Minibinder variants against the Pseudomonas microcin J25-processing protein McjB C-terminal domain-containing protein

Target sequence: MNRDELMNLFDPMQEAELECDGFSRVVASVLIEKGLKPTLMAGTLTIRDRSVQPHFWVTFDGWTIDYQVRRWLGNEPWIPHGVFHQSDTEAVYAGTEVAAYVIPTGIRTLMLMSTKDLISQSQG

Starting binder: SRDYAKEMQAKIDTLRAIGLAFLGDLVERVSKQYPPRTFYNLTSIKIDRVIAMQKQILREAAQ

The two are predicted to dock like this:
């Protein structure tokens, strides 16, 4: 998959109000379900004098997939977001691979539904 | 040691108490299909956000 295809797939997931570990686990799960081989990473993200640990991200085919950087490290133009090459940014990712697997459908459905939609659906 | 199943059941009980019984039933059913720690770690924050939002909705409706 190229960058545009990855962005089309994962940009909509931002509406799901996921935390960084949950977001990255769903990204990995979606790619694994498509028969691809992502790497789910856990560790430290550092940009200039700012850092976050523990932090989760996915690497796939040379891409870094991380929609949660700005949540922790700010919104300045030099803070990356989404699907990017680490080498094109000031971001320093240091971590290890953690196990990734397909998240079962029932759990994934709950994770991907917005808080508002979960409430609306329950009130029926 | 933490009892993830008991902690999740407390959240399920809360969902039922605040008018979200269908969601409480769904969460209970799905939670029993997976290891308790796995289910808790993947879902608990979302469930807590739902509880907080519903409580705020109920408070505003009571004004």
């Amino acid at each position: 998959m190229n960058r545009d295809e990855l962005m089309n797939l994962f940009d909509p997931m931002q509406e799901a109000e996921l935390e960084c570990d949950g977001f990255s686990r769903v990204v990995a799960s979606v790619l694994i379900e498509k028969g691809l081989k992502p790497t789910l990473m856990a560790g430290t993200l550092t940009i200039r004098d700012r850092s976050v640990q523990p932090h989760f991200w996915v690497t796939f085919d040379g891409w870094t997939i991380d929609y949660q950087v700005r949540r922790w490290l700010g919104n300045e133009p030099w803070i990356p977001h989404g699907v990017f090459h680490q080498s094109d940014t000031e971001a320093v990712y240091a971590g290890t691979e953690v196990a990734a697997y397909v998240i079962p459908t029932g759990i994934r459905t709950l994770m991907l539904m917005s808080t508002k939609d979960l409430i609306s659906q329950s009130q029926g | 040691s933490r009892d993830y199943a008991k902690e999740m059941q407390a959240k399920i009980d809360t969902l039922r108490a605040i008018g979200l019984a269908f969601l409480g039933d769904l969460v209970e059913r799905v939670s029993k299909q997976y290891p308790p720690r796995t289910f808790y770690n993947l879902t608990s924050i979302k469930i807590d956000r739902v509880i907080a939002m519903q409580k705020q909705i109920l408070r505003e409706a009571a004004q």

All structures and outcomes here are computed, so each verdict reflects a predicted interface and not a measured affinity.

The starting binder is the first reference, and the first variant of it is p.Leu42Trp + p.Ile57Met. In binder helix 3, Leu42 rests on target Ile107 and Met111, and Ile57 on target Ile119. The pair is disfavored by the calculation. Trp42 keeps target Met111 but trades Ile107 for Tyr101, Ile103 and Pro104, while Met57 stays on Ile119. Binder Tyr34 also loses target Ile107, so the bulky indole may disturb nearby packing, though neither change is tested alone.

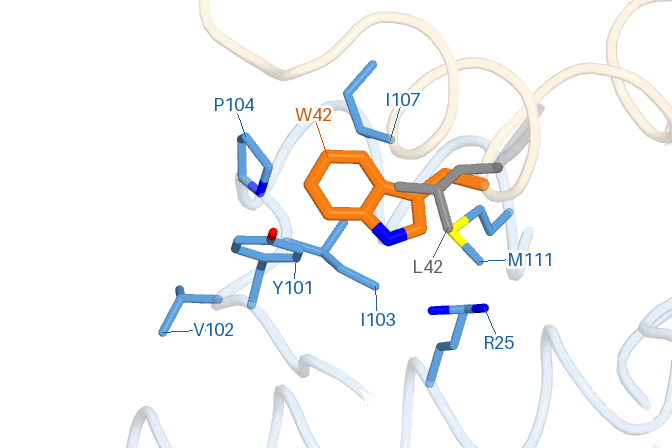
Binder p.Leu42Trp near target Tyr101, Ile103, Pro104, Ile107 and Met111, with the old side chain gray, the new one orange and target residues blue. Only one of the repeated predictions is pictured each time, with dashes for its possible hydrogen bonds; the text counts only contacts that most of the models share.

In p.Phe22Ser + p.Leu42Tyr, the same leucine is replaced along with Phe22 of helix 2, which lies against target Ser122 and Gly124. This variant scores about level with the reference and is set aside. Ser22 retains only Ser122, while Tyr42 keeps the leucine's partners and adds target Arg25 and Ile103. A loss at one site may offset a gain at the other.

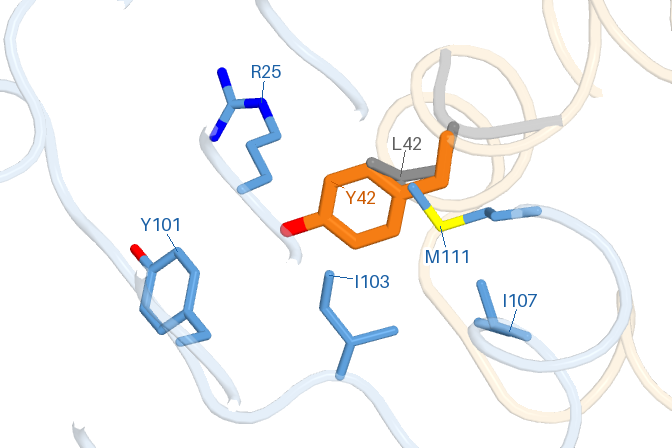
Binder p.Leu42Tyr among target Arg25, Ile103, Ile107 and Met111.

The change p.Arg49Asp replaces a helix 3 arginine that hydrogen-bonds to the target Glu17 backbone, forms a salt bridge with Glu19 and sits near the like-charged Arg71. It scores far below the reference. The variant cannot be placed reliably on the target, plausibly because aspartate brings negative charge to an acidic loop.

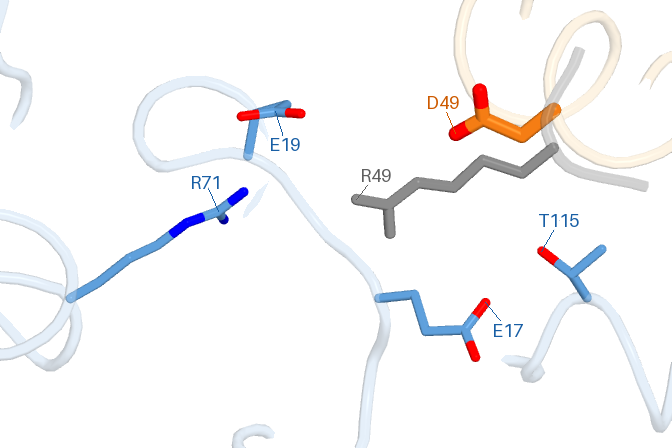
Binder p.Arg49Asp with target Glu17, Glu19, Arg71 and Thr115.

Next is p.Val30Leu + p.Ile45Arg. Val30 in helix 2 touches target Gly106, and Ile45 in helix 3 touches target Glu19. The calculation strongly favors this variant, which becomes the reference. Leu30 reaches target Ile107 and Leu110 as well as Gly106, and Arg45 forms salt bridges with target Glu19 and Asp21. Fuller hydrophobic packing and complementary charge could both contribute.

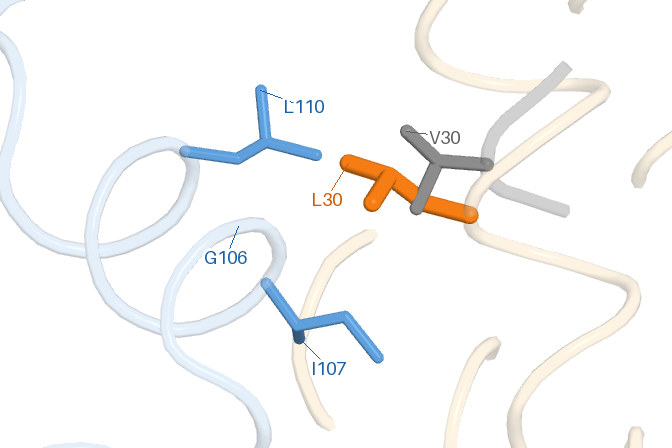
Binder p.Val30Leu beside target Gly106, Ile107 and Leu110.

The variant p.Phe39Trp + p.Gln54Leu alters helix 3, where Phe39 contacts target Ile107 and Gln54 grazes target Ile119 and Gln123. The result is essentially unchanged, and the reference stays. Trp39 remains on Ile107 and Leu54 settles on Ile119, but binder Leu30 loses target Leu110 and binder Ile57 loses Ile119. Packing seems merely redistributed.

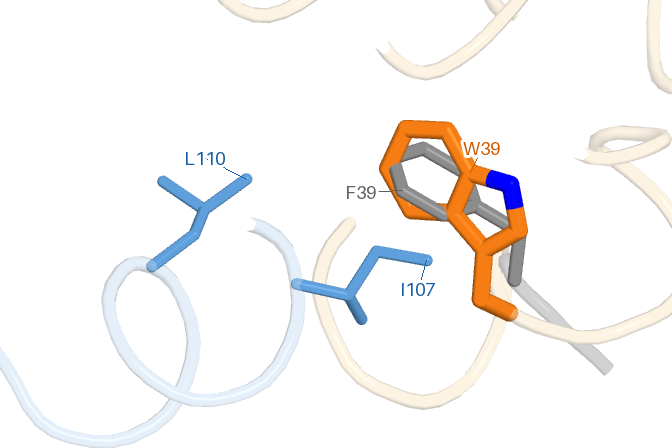
Binder p.Phe39Trp near target Ile107 and Leu110.

With p.Met53Asn, a helix 3 methionine lying across target Thr115 and Ile119 becomes shorter and polar. The calculation has no clear preference, so methionine is kept. Asn53 only brushes those residues, suggesting that this contact contributes little.

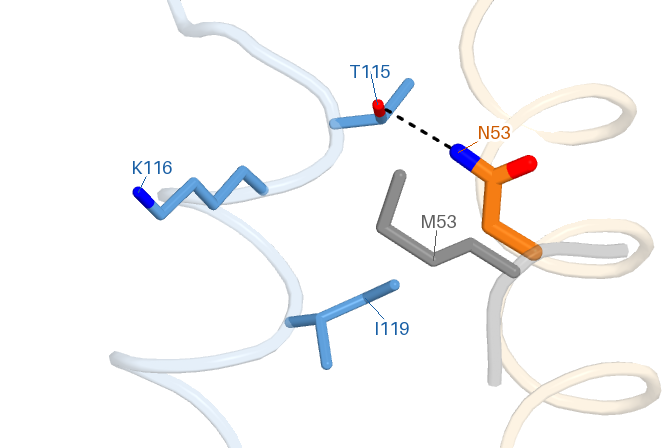
Binder p.Met53Asn with target Thr115, Lys116 and Ile119.

For p.Phe39Met + p.Arg49Ile, the reference has Phe39 on target Ile107, and Arg49 engaging target Glu17 through a salt bridge and a hydrogen bond to its backbone. The variant scores below the reference. Met39 still meets Ile107, whereas Ile49 gives up the polar contacts and leans on target Thr115. The bridge from binder Arg45 to target Asp21 also disappears. Losing Arg49 is the likelier cause, given the aspartate result, but this pair does not isolate it.

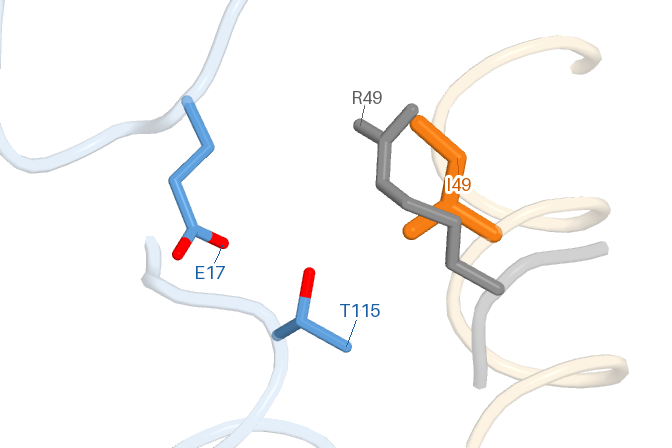
Binder p.Arg49Ile near target Glu17 and Thr115.

The changes p.Phe22Pro + p.Thr43Val replace the ring against target Ser122 and Gly124 and a helix 3 threonine against target Leu110. Together they are favored by the calculation, and both enter the reference. Pro22 spans target Ser122, Gln123 and Gly124, and Val43 stays on Leu110. Binder Gly19 gains a backbone hydrogen bond with target Gly124, and binder Lys46 a salt bridge with target Glu17. Proline restricts the backbone and may shape it to suit the target's C-terminal end.

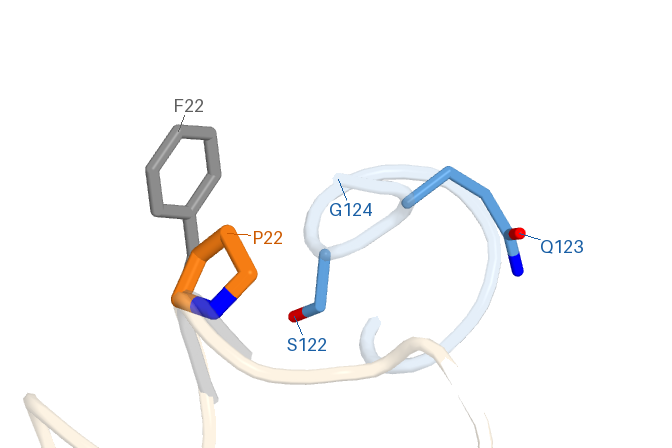
Binder p.Phe22Pro beside target Ser122, Gln123 and Gly124.

In p.Leu30Ala, the leucine now contacting target Gly106 and Ile107 is cut back to a methyl group. This is strongly disfavored. Ala30 touches only Ile107, and binder Lys46 loses its packing against target Met111. Alanine is probably too short to fill the space over the glycine.

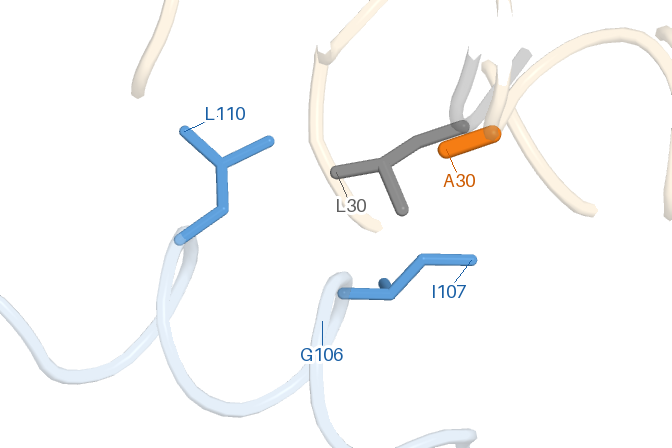
Binder p.Leu30Ala with target Gly106, Ile107 and Leu110.

Two leucines become charged in p.Leu20Arg + p.Leu42Lys. Leu20, in a binder loop, covers target Ile119, Ser122 and Gln123, while Leu42 sits among target Arg25, Ile103, Ile107 and Met111. The variant scores far below the reference. No dependable bound arrangement emerges. Burying charge on largely hydrophobic surfaces is a likely cost, perhaps with repulsion from Arg25, but either change could be responsible.

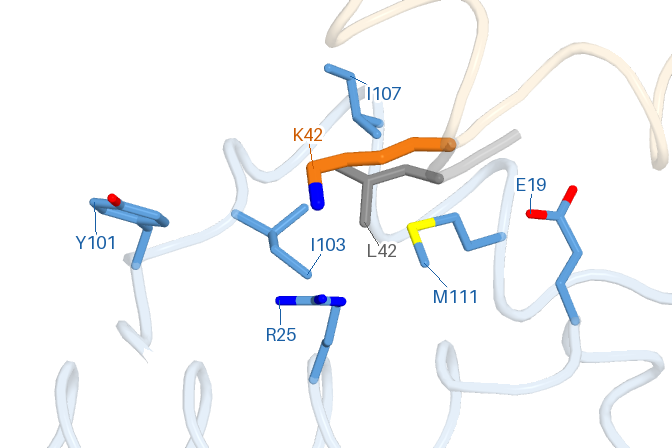
Binder p.Leu42Lys among target Arg25, Ile103, Ile107 and Met111.

The variant p.Ala10Arg + p.Met53Glu combines a helix 1 site lacking steady target contact with the methionine on target Thr115 and Ile119. It scores on a par with the reference and is not retained. Arg10 finds no stable partner and Glu53 keeps the methionine's, again suggesting that position 53 is permissive.

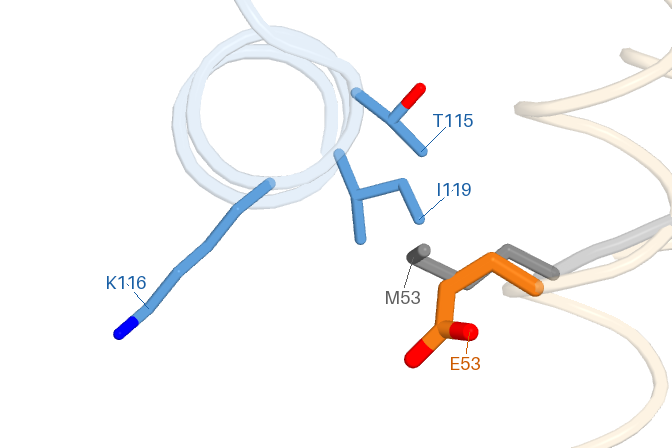
Binder p.Met53Glu near target Thr115, Lys116 and Ile119.

The reversion p.Val43Thr restores a hydroxyl to the residue on target Leu110. It makes no appreciable difference, and Val43 stays. The similarly shaped threonine holds the same contact. Because Pro22 is still present, this points to proline as the main source of the pair's earlier gain.

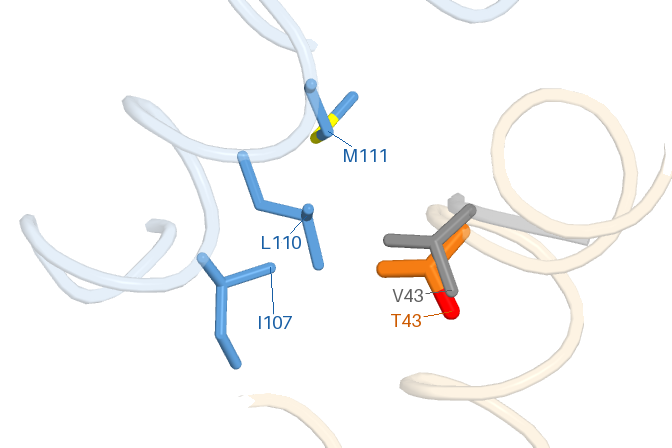
Binder p.Val43Thr with target Ile107, Leu110 and Met111.

In p.Leu20Met + p.Lys46Val, the loop leucine on target Ile119, Ser122 and Gln123 changes together with Lys46 of helix 3. That lysine pairs with target Glu17, hydrogen-bonds to the Met111 and Met113 backbones, and lies against Met111 and Leu118. The calculation rates the variant about equal, leaving the reference in place. Met20 keeps only Ile119, and Val46 skims target Leu110, Met111 and Leu118. Binder Arg49 gains a hydrogen bond to target Thr115 but loses its bridge to Glu19. The contacts do not explain why these losses cost so little.

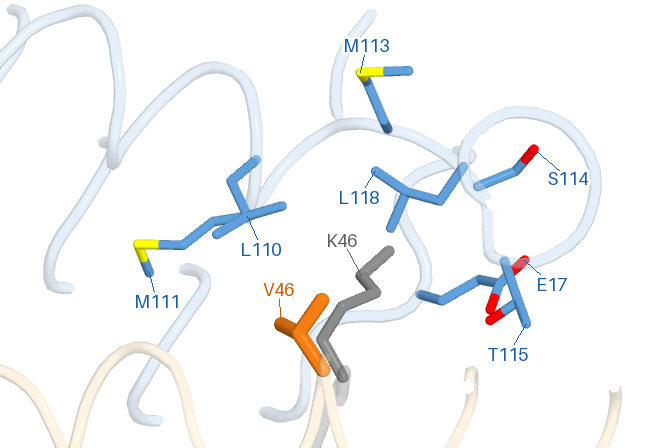
Binder p.Lys46Val among target Glu17, Leu110, Met111, Met113 and Leu118.

The change p.Leu30Trp enlarges the residue over target Gly106 and Ile107. The calculation disfavors it. Trp30 has the same partners, so the reason is presumably shape: a rigid indole may fit poorly where alanine leaves a gap.

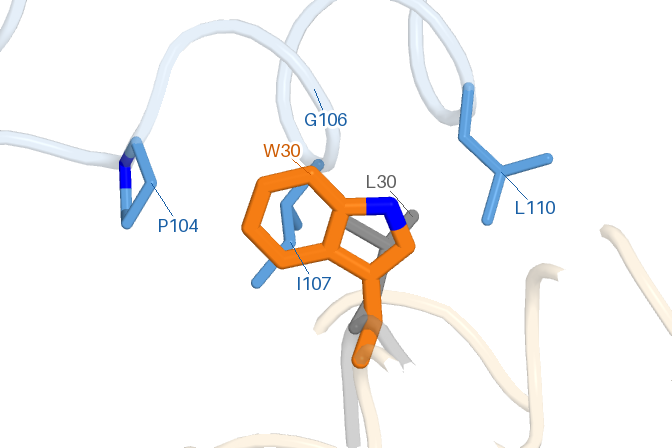
Binder p.Leu30Trp beside target Pro104, Gly106, Ile107 and Leu110.

With p.Lys46His, a ring replaces the lysine that links target Glu17, Met111, Met113 and Leu118. The outcome is roughly a tie, and lysine remains. His46 hydrogen-bonds to the target Leu110 and Met113 backbones and nestles against Glu17, Met111, Ser114, Thr115 and Leu118. Taken with the valine result, this suggests the salt bridge is dispensable.

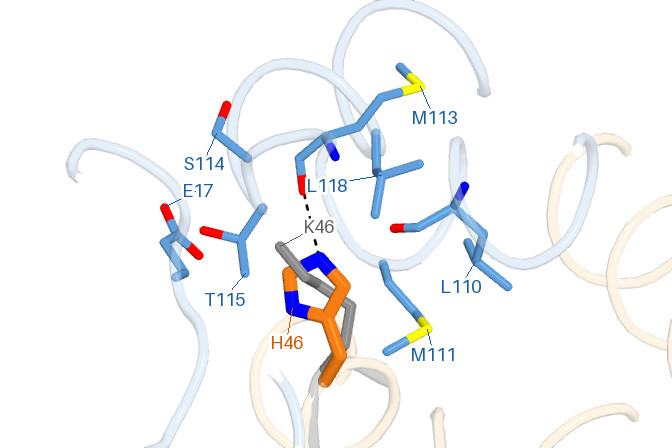
Binder p.Lys46His with target Glu17, Leu110, Met111, Met113 and Leu118.

The change p.Tyr34Leu falls in a binder loop, where tyrosine contacts target Pro104 and Ile107 and hydrogen-bonds to the Val102 backbone. It scores above the reference and is carried forward. Leu34 keeps the nonpolar contacts without the hydrogen bond, and binder Gln33 now reaches Pro104. The smaller side chain may let this segment sit more snugly.

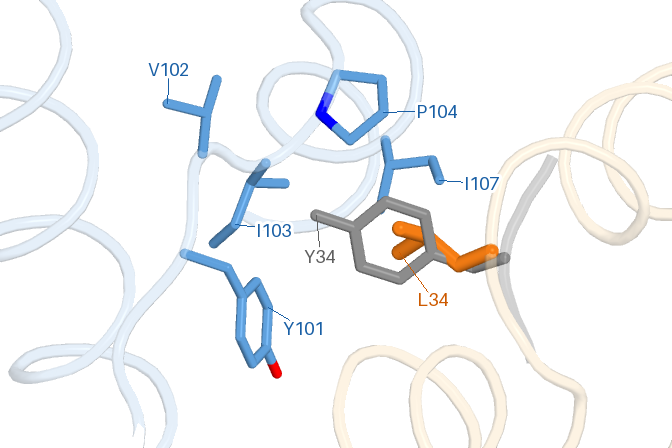
Binder p.Tyr34Leu near target Val102, Pro104 and Ile107.

The variant p.Glu28Asp + p.Ala52Lys alters sites in helices 2 and 3 that have no lasting contact with the target. It scores about the same as the reference and is not adopted. Neither new residue engages the target steadily, which probably explains the result.

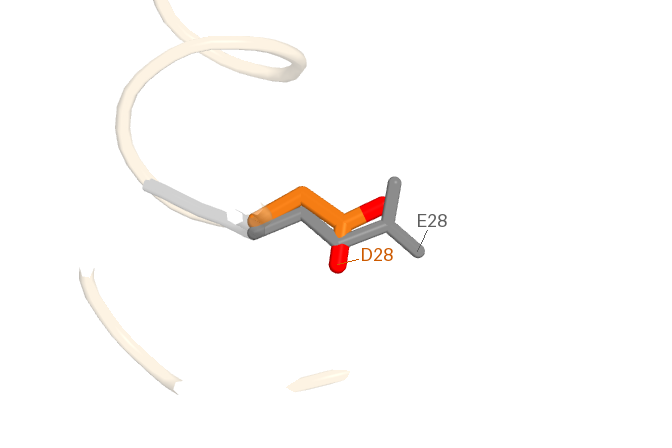
Binder p.Glu28Asp, with no target residue close enough to draw.

The best design overall carries p.Phe22Pro + p.Val30Leu + p.Tyr34Leu + p.Thr43Val + p.Ile45Arg. It scores far above the starting binder, and its interface is predicted with confidence.

Final binder: SRDYAKEMQAKIDTLRAIGLAPLGDLVERLSKQLPPRTFYNLVSRKIDRVIAMQKQILREAAQ

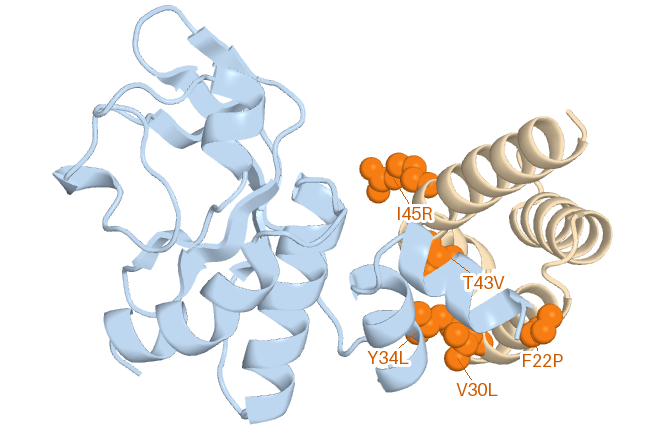
The final complex, with the target pale blue, the binder pale orange and side chains that differ from the start as orange spheres.

The predictions favor medium-sized hydrophobic side chains against the target surface from Ile103 to Met111. Leucine outranks alanine and tryptophan at binder position 30, and tyrosine at 34. It also suits position 42, where tyrosine is tolerated in a paired change. Facing target Glu17, Glu19 and Asp21, the predictions favor arginine at binder position 49 and probably at 45, although the latter is never changed alone. At the target's C-terminal end, they favor binder Pro22, with a nonpolar residue retained at 20.

Binder positions 43, 46 and 53 tolerate the alternatives tried. The calculations argue against an acidic residue at 49 and a very small or very large one at 30. On the less certain evidence of paired changes, they also argue against isoleucine at 49, tryptophan at 42, and positive charges at 20 and 42.